# Mutating an antibody Fv against a Bacteroides DUF3137 protein

The target was a DUF3137 domain-containing protein from Bacteroides acidifaciens, possibly a single domain of it.

Target sequence: MSNISIINSDRSFAIRFFNFKYNDDSDYNYFQYKLCIENATFKVSTDTYSFVDELYRFRENLISFLRKEIKIIHFAPLEGMWQIKLSWRDAEIISLEGGISDIENIRSSLEFHVFLSIRDLLKTAKELGDFLLLYNKKSI

Starting antibody Fv: VH: QVQLQQSGAELMKPGASVKISCKATGYNITNFLTEWVKQRPGHGLEWIGEILIGRGKTNYNEKFKGKATFTADTSSNTAYMQLSSLTSEDSAVYYCARASIFPGGRYYYWGQGTSVTVSS VL: DIKMTQSPSSMYASLGERVTITCKASQDIEKYLSWFQQKPGKSPKTLIYRGSTLADGVPSRFSGSGSGQDYSLTISSLEYEDMGIYYCLQKYKRPYTFGSGTKLEIK

Here is the predicted structure of the unmutated complex.
Amino acid sequence: MSNISIINSDRSFAIRFFNFKYNDDSDYNYFQYKLCIENATFKVSTDTYSFVDELYRFRENLISFLRKEIKIIHFAPLEGMWQIKLSWRDAEIISLEGGISDIENIRSSLEFHVFLSIRDLLKTAKELGDFLLLYNKKSI
Amino acid sequence: QVQLQQSGAELMKPGASVKISCKATGYNITNFLTEWVKQRPGHGLEWIGEILIGRGKTNYNEKFKGKATFTADTSSNTAYMQLSSLTSEDSAVYYCARASIFPGGRYYYWGQGTSVTVSS
Amino acid sequence: DIKMTQSPSSMYASLGERVTITCKASQDIEKYLSWFQQKPGKSPKTLIYRGSTLADGVPSRFSGSGSGQDYSLTISSLEYEDMGIYYCLQKYKRPYTFGSGTKLEIK
Repeated sequence: MSNISIINSDRSFAIRFFNFKYNDDSDYNYFQYKLCIENATFKVSTDTYSFVDELYRFRENLISFLRKEIKIIHFAPLEGMWQIKLSWRDAEIISLEGGISDIENIRSSLEFHVFLSIRDLLKTAKELGDFLLLYNKKSI
Repeated sequence: QVQLQQSGAELMKPGASVKISCKATGYNITNFLTEWVKQRPGHGLEWIGEILIGRGKTNYNEKFKGKATFTADTSSNTAYMQLSSLTSEDSAVYYCARASIFPGGRYYYWGQGTSVTVSS
Repeated sequence: DIKMTQSPSSMYASLGERVTITCKASQDIEKYLSWFQQKPGKSPKTLIYRGSTLADGVPSRFSGSGSGQDYSLTISSLEYEDMGIYYCLQKYKRPYTFGSGTKLEIK
């Protein structure tokens, strides 16, 4: 089972994407998975969904962003249960902002703002690329 | 606050067409499934079909193929259903609803309904 | 198409009474069933989804149960505001289909 993560340099903050299941019964090709957001103070998790093409586009955008070809990434999967924004703070530091909400209880939400190095996000881009390669081999 | 506001009541003649609007607030219609439901006295509720605007996908109940057509205007955050070749059987209250495309059917929010009356 | 057989078609009940409404599917729908309440002149309101999960803002006197083909909606202690028509809906297989409805009236 492949994992994808966004972890800062000192490992004080992590987003983990795991337990991926491809929906093989749907008119829509999507993954179900678990999302966990964690630091020293909190740990929150939820079951969520992304279309296959949303993950491919996110990988393409990560590569272009790391090459400085685009300045901002917005990733908000369909039905909007969680979202992130990546932007350059300066030439070497990446700002990661995001949130997760309980869609069934809109009074509950978590927002975060942390910083990543280029190396941190390169690791994420590799993990996402490896995941998508394995998906392509197994499912079709 | 999620809300679906539908267009007002319509009195129509047989053979005409009518277009019902469903304006969403509190969310982006491209991110969720919009479903359409018919309610006639004595016939209960019937699922007409659905549109996933952000992916250009539609599914129609076979009973309503050729009768109903779904469209949307993303700039106004509004979904539409057109009913063609109206007959008295089309006299009903029509609802739009926001739904999830994922199994389990959560995220349902209903519009207030649009009454269509077809009479000579 | 999956047929949803809902019963009873109508009922009278007293305030404080326990009320149960049933819905039977023509095949296993794996708990992909929702319950809705409709008051006169109003649109439907979601009560329960996925067979047993209470929608946000719905009073805890409502509960859903069942699996496979057989599902129930229970009101543990009937209140005046619970008058209306109740529908089930399966979202397991397209076309999605509703039960015929249960009209609940207070004596």

Residues are numbered sequentially along each chain, and antibody residues are labelled heavy or light. Every judgment of binding here came from evaluating computed structures, with nothing measured.

## The site

The site combined strands carrying the target's aromatic Y30, Y49 and F51, along with K21, Q32 and D47, and loops carrying Y28, L78 and I103. Target D25, D27, D53, E79 and E104 added negative charge.

In the starting model, heavy I101 and F102 of CDR-H3 lay against the aromatic residues, while heavy F32 rested on target E79. Salt bridges joined heavy R55 to target D53, heavy R106 to target E104, and light R94 to target D27. Each candidate was built from, and compared with, the best design so far, called the parent.

## Candidate 1: heavy N59R

Heavy N59R, in CDR-H2, was predicted to be harmless but brought no clear benefit. The asparagine had only grazed target D27 and Y28. Arginine leaned on Y28 and reached target D25, forming a salt bridge and a hydrogen bond to its backbone. Elsewhere, CDR-H3 gained some packing while heavy N31 left target L78. An exposed charge pair may barely repay the cost of displacing water. The parent was retained.

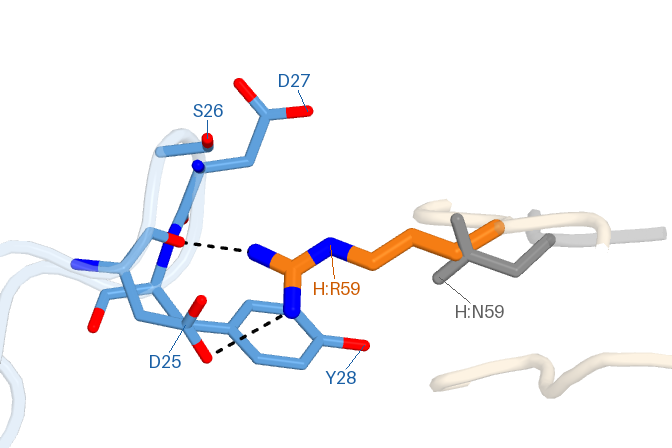
Heavy N59R near target D25, D27 and Y28, with the old side chain gray, the new one orange and target residues blue. Each close-up shows one of several predicted models, with close polar atoms joined by dashes; some don't hold up in repeat predictions, and the text doesn't count them.

## Candidate 2: heavy F32Y and I101K

With heavy F32Y in CDR-H1 and heavy I101K in CDR-H3, predicted binding was far weaker. The phenylalanine had contacted target E79, and the isoleucine had nestled against target Y28 and F51 while its backbone hydrogen-bonded to E79. The candidate could not be placed reliably on the target, so its contacts were unknown. Burying a charged lysine may have been costly, but the tyrosine could also have contributed. Both were dropped.

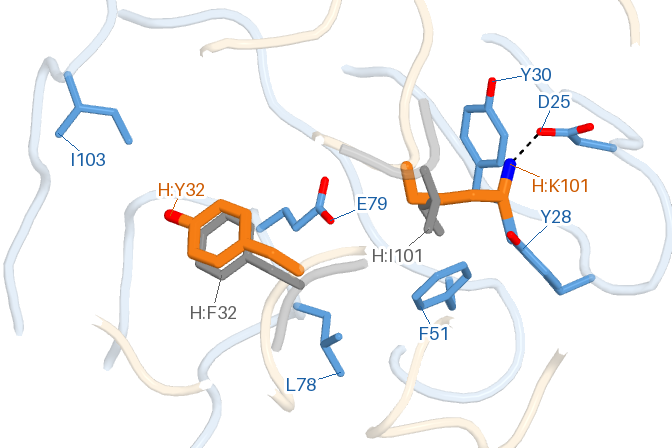
Heavy F32Y and I101K with target Y28, Y30, F51, E79 and I103.

## Candidate 3: heavy L52Y and light R50G

Pairing heavy L52Y with light R50G was computed to be unfavorable. In CDR-H2, tyrosine preserved the leucine's contacts with target Y28 and L78 and added target F51. Light position 50, in CDR-L2, had no consistent partner on the target before or after. These contacts did not explain the decline, and neither mutation was kept.

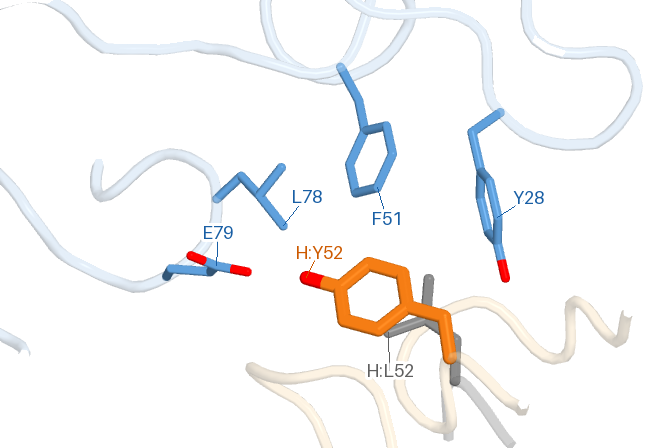
Heavy L52Y beside target Y28, F51 and L78.

## Candidate 4: heavy L33W and light R50K

Heavy L33W with light R50K was predicted to diminish binding. In CDR-H1, tryptophan pressed against target Y28, which leucine had only brushed, while light position 50 remained disengaged. Heavy I101 gained contacts, but heavy L52 lost target Y28 and L78, and heavy N31 also lost L78. The large ring may have made its contact at its neighbors' expense. The parent stood.

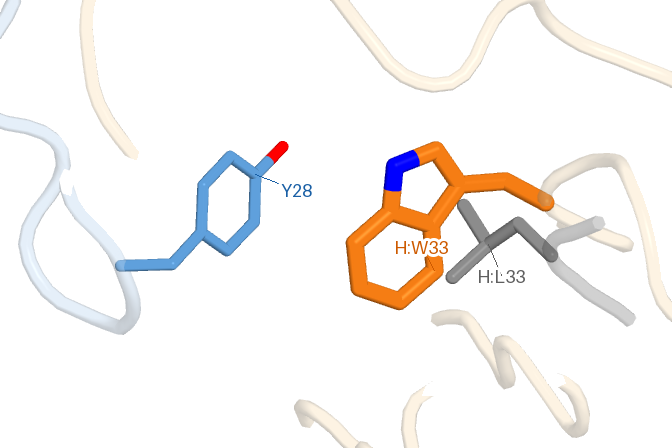
Heavy L33W next to target Y28.

## Candidate 5: heavy P103L

The predicted effect of heavy P103L, in CDR-H3, was positive. Proline had skimmed target Y30, and leucine made similarly faint contact with target Q32 and D47. Elsewhere, heavy Y107 settled against target E104, although light R50 came close to the like-charged target K21. Because proline restricts the backbone, replacing it may have let the whole loop sit better. This candidate became the parent.

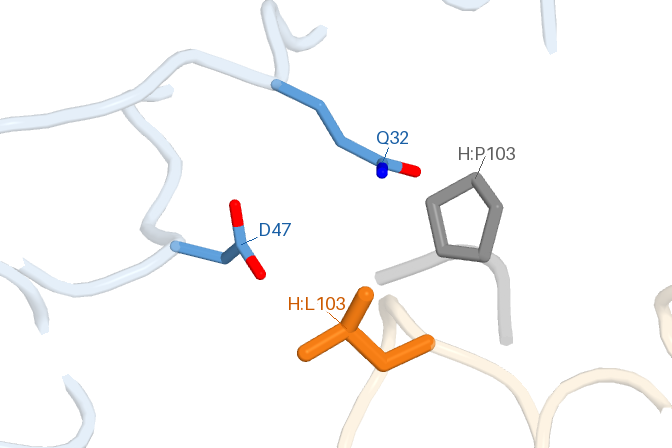
Heavy P103L near target Q32 and D47, with the old binder overlaid on the new pose.

## Candidate 6: heavy L33F

Heavy L33F alone was predicted to be very harmful. Like tryptophan, phenylalanine turned a glancing contact with target Y28 into real packing. However, heavy N31 lost target L78, and heavy Y107 lost target I103 and E104. Both aromatic replacements had now coincided with losses elsewhere, suggesting that bulk here disturbed the wider fit. Leucine stayed.

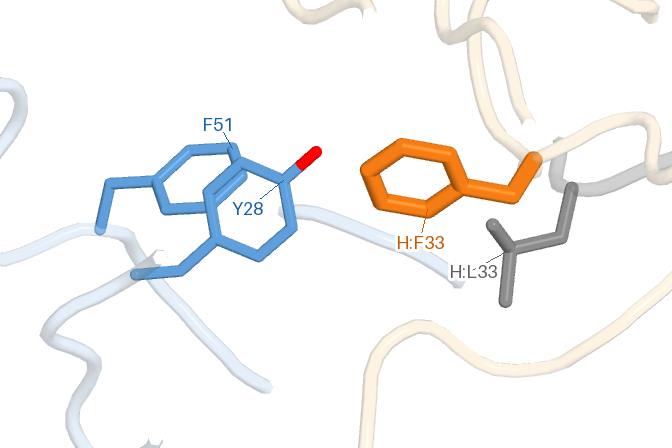
Heavy L33F with target Y28 and F51.

## Candidate 7: heavy N31L and F102W

Predicted binding was weaker with heavy N31L and F102W together. In the current parent, heavy F102 lay across target Y30, Q32, D47, T48, Y49 and M81, whereas tryptophan missed T48 and M81. In CDR-H1, heavy position 31 exchanged packing on target L78 for a hydrogen bond between its backbone and that of target E79. The larger ring may have fitted less closely, though either mutation could have been responsible. Neither was carried forward.

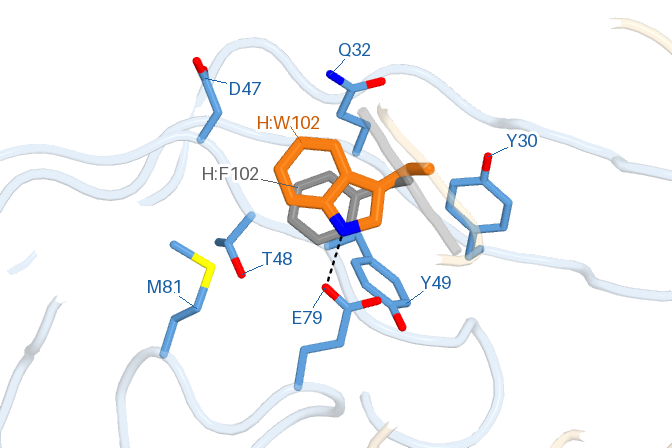
Heavy F102W among target Y30, Q32, D47, T48, Y49 and M81.

## Candidate 8: heavy K57Y and F102M

Heavy K57Y combined with heavy F102M was predicted to boost binding. In CDR-H2, tyrosine gave up the lysine's salt bridge to target D27, kept target Y28 and added target F51. Methionine held target Q32, D47, T48 and Y49 while releasing Y30 and M81.

Among the surrounding shifts, heavy E50 met target Y28, the backbone of heavy L103 hydrogen-bonded to target Q32, and light R50 left target K21 for target D47. A ring plausibly suited the aromatic patch, and flexible methionine may have eased the loop's fit, but their contributions were not separated. Both entered the parent.

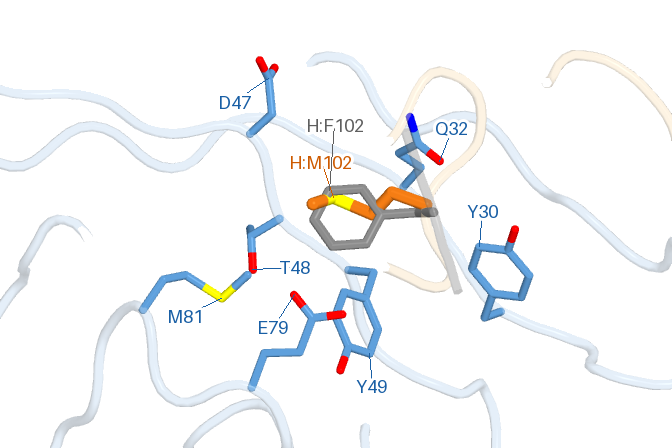
Heavy F102M with target Q32, D47, T48 and Y49.

## Candidate 9: heavy I101M and light Y92I

Together, heavy I101M and light Y92I were computed to be favorable. Methionine reproduced the isoleucine's packing against target Y28, Y30, Y49 and F51, and its backbone hydrogen bonds to target Y30 and E79. In CDR-L3, light I92 just reached target D25, where tyrosine had made no lasting contact.

Light D56 also moved away from the like-charged target D102, while light R50 lost its packing on target D47. A closer fit or reduced repulsion might have helped, but the contacts gave no clear explanation. The pair was carried forward.

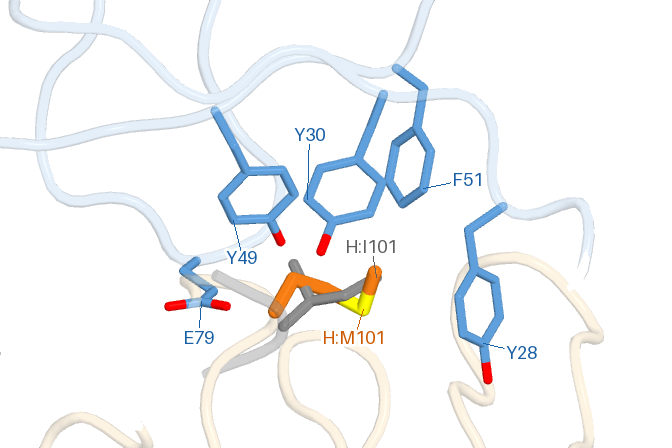
Heavy I101M among target Y28, Y30, Y49, F51 and E79.

## Candidate 10: heavy F32H and light E30T

For heavy F32H with light E30T, the predicted effect was negative. Histidine stayed on target E79 but lost target I103, and threonine in CDR-L1 removed a salt bridge to target K21. Hydrogen bonds from heavy S100 and the heavy M101 backbone to target E79 also disappeared. Lost hydrophobic packing and lost polar pairing were both plausible causes. The parent was unchanged.

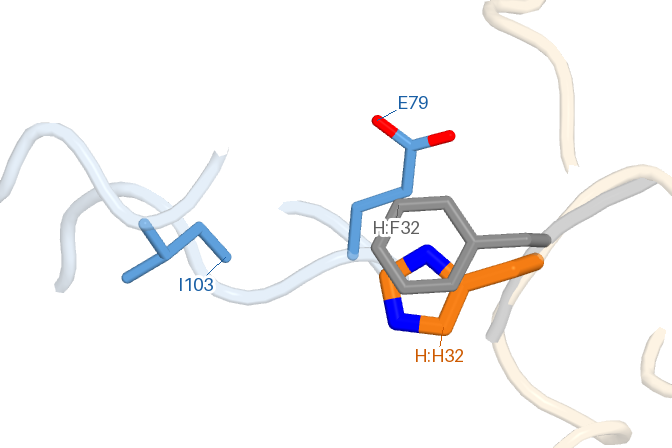
Heavy F32H beside target E79 and I103.

## Candidate 11: heavy F32L and M101L

The combination of heavy F32L and M101L was predicted to be harmful. Heavy L101 retained the methionine's aromatic partners and backbone hydrogen bonds, whereas heavy L32 kept target E79 but no longer reached target I103. Contacts elsewhere were both gained and lost, including a broken hydrogen bond from heavy N59 to target S26. The smaller side chain at heavy position 32 seemed the likelier cause, and both mutations were discarded.

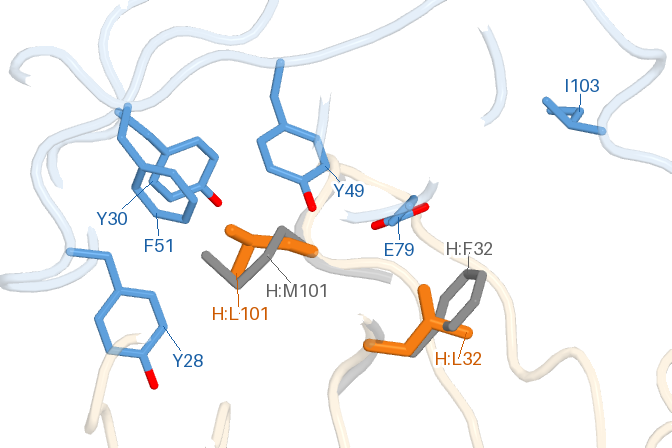
Heavy F32L and M101L with target Y28, Y30, Y49, F51, E79 and I103.

## Candidate 12: heavy Y107T and light R50T

Heavy Y107T with light R50T left predicted binding about the same. In CDR-H3, threonine replaced the tyrosine's packing on target E104 with a hydrogen bond. Light T50 gave up the salt bridge that arginine now made with target D47, while light D56 gained contact with target N105. Gains and losses may have cancelled, or each may have mattered little. The parent remained in place.

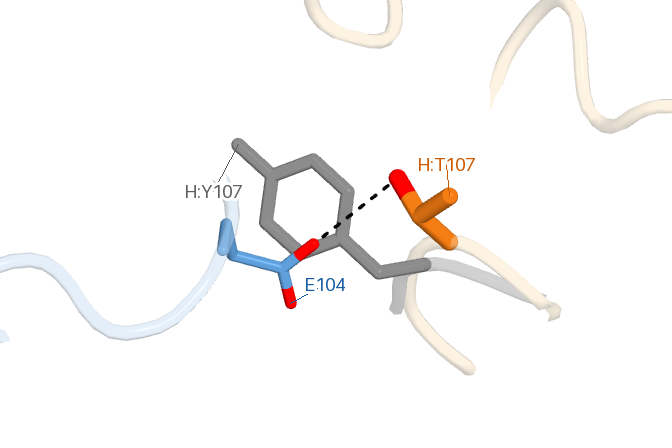
Heavy Y107T next to target E104.

## Candidate 13: heavy F32L

On its own, heavy F32L was predicted to diminish binding greatly. Leucine again touched target E79 without reaching target I103. This isolated the mutation and suggested that hydrophobicity was insufficient without the phenyl ring's reach and shape. The milder decline in candidate 11 hinted that heavy M101L had partly compensated there. Phenylalanine was retained.

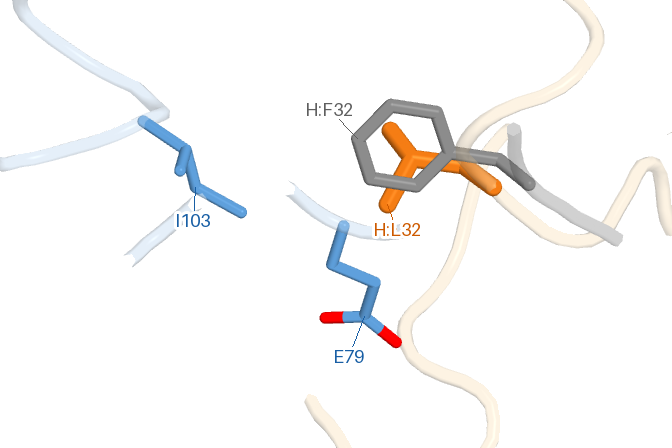
Heavy F32L near target E79 and I103.

## Candidate 14: heavy R55L

Heavy R55L, in CDR-H2, was computed to be strongly unfavorable. Arginine had both rested against target F51 and formed a salt bridge with target D53. Leucine kept F51 and added target L78, but could not pair with the acid. The extra hydrophobic contact apparently fell well short of replacing that interaction, so arginine stayed.

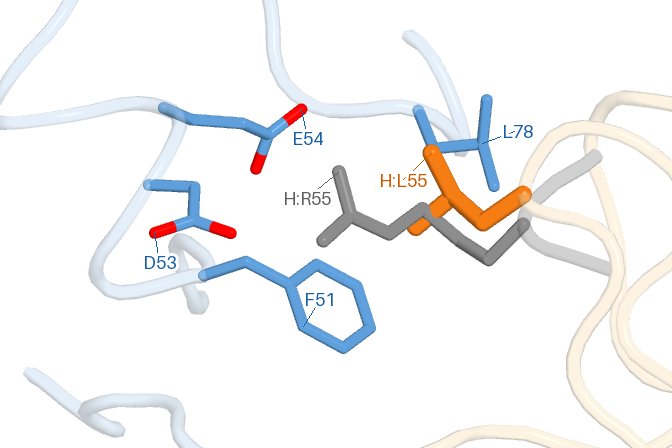
Heavy R55L with target F51, D53 and L78.

## Candidate 15: heavy Y57L

The predicted effect of heavy Y57L was neutral. Leucine maintained the tyrosine's contact with target F51 but let go of target Y28. This suggested that nonpolar contact with F51 was sufficient here and an aromatic ring was optional. The parent kept its tyrosine.

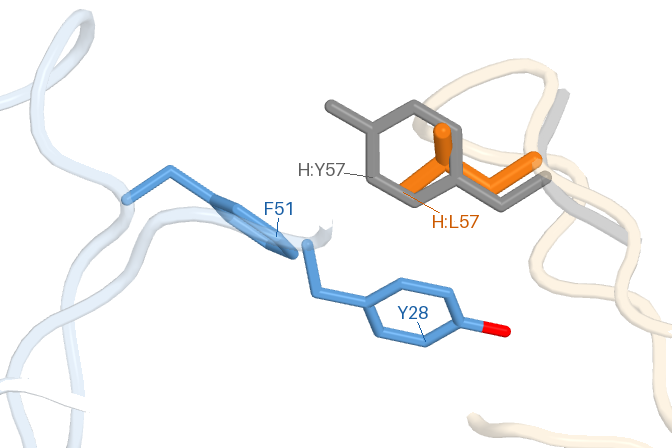
Heavy Y57L beside target Y28 and F51.

## The final design

Candidate 9 was the best overall, carrying heavy K57Y, I101M, F102M and P103L with light Y92I. Its predicted binding was far stronger than that of the starting antibody, and its interface was modelled with confidence.

Final sequence: VH: QVQLQQSGAELMKPGASVKISCKATGYNITNFLTEWVKQRPGHGLEWIGEILIGRGYTNYNEKFKGKATFTADTSSNTAYMQLSSLTSEDSAVYYCARASMMLGGRYYYWGQGTSVTVSS VL: DIKMTQSPSSMYASLGERVTITCKASQDIEKYLSWFQQKPGKSPKTLIYRGSTLADGVPSRFSGSGSGQDYSLTISSLEYEDMGIYYCLQKIKRPYTFGSGTKLEIK

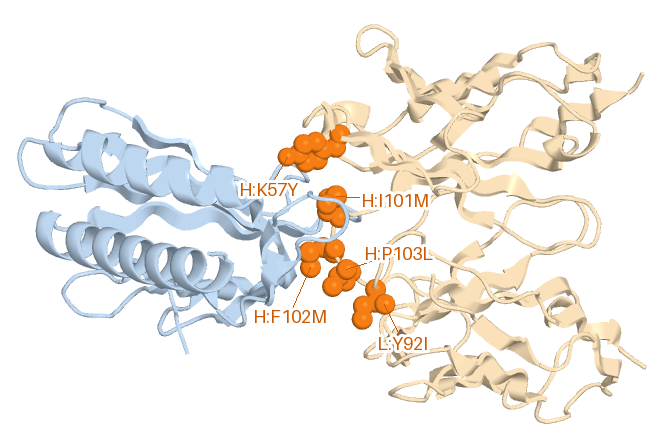
The final complex, with the target pale blue, the antibody pale orange and side chains that differ from the start as orange spheres.

## What this target wants from a binder

The predictions favored a hydrophobic, adaptable CDR-H3. Heavy M101 lay among target Y28, Y30, Y49 and F51, heavy M102 covered target Q32 and D47 through Y49, and leucine was preferred to proline at heavy position 103. Of these, only the leucine's benefit was isolated. Nearby, heavy position 57 accepted tyrosine or leucine against target F51.

Around that core, the models favored phenylalanine at heavy position 32, spanning target E79 and I103, and arginine at heavy position 55, paired with target D53. Light E30 and R94 supplied complementary charges to target K21 and D25, though neither was tested alone.

The predictions argued against aromatic bulk at heavy position 33, shrinking heavy F32, and trading heavy R55 for a nonpolar residue. Paired mutations cast less certain doubt on lysine at heavy 101, tryptophan at heavy 102 and tyrosine at heavy 52. An added contact did not by itself mean stronger predicted binding, so each gain had to be weighed against changes across the rest of the interface.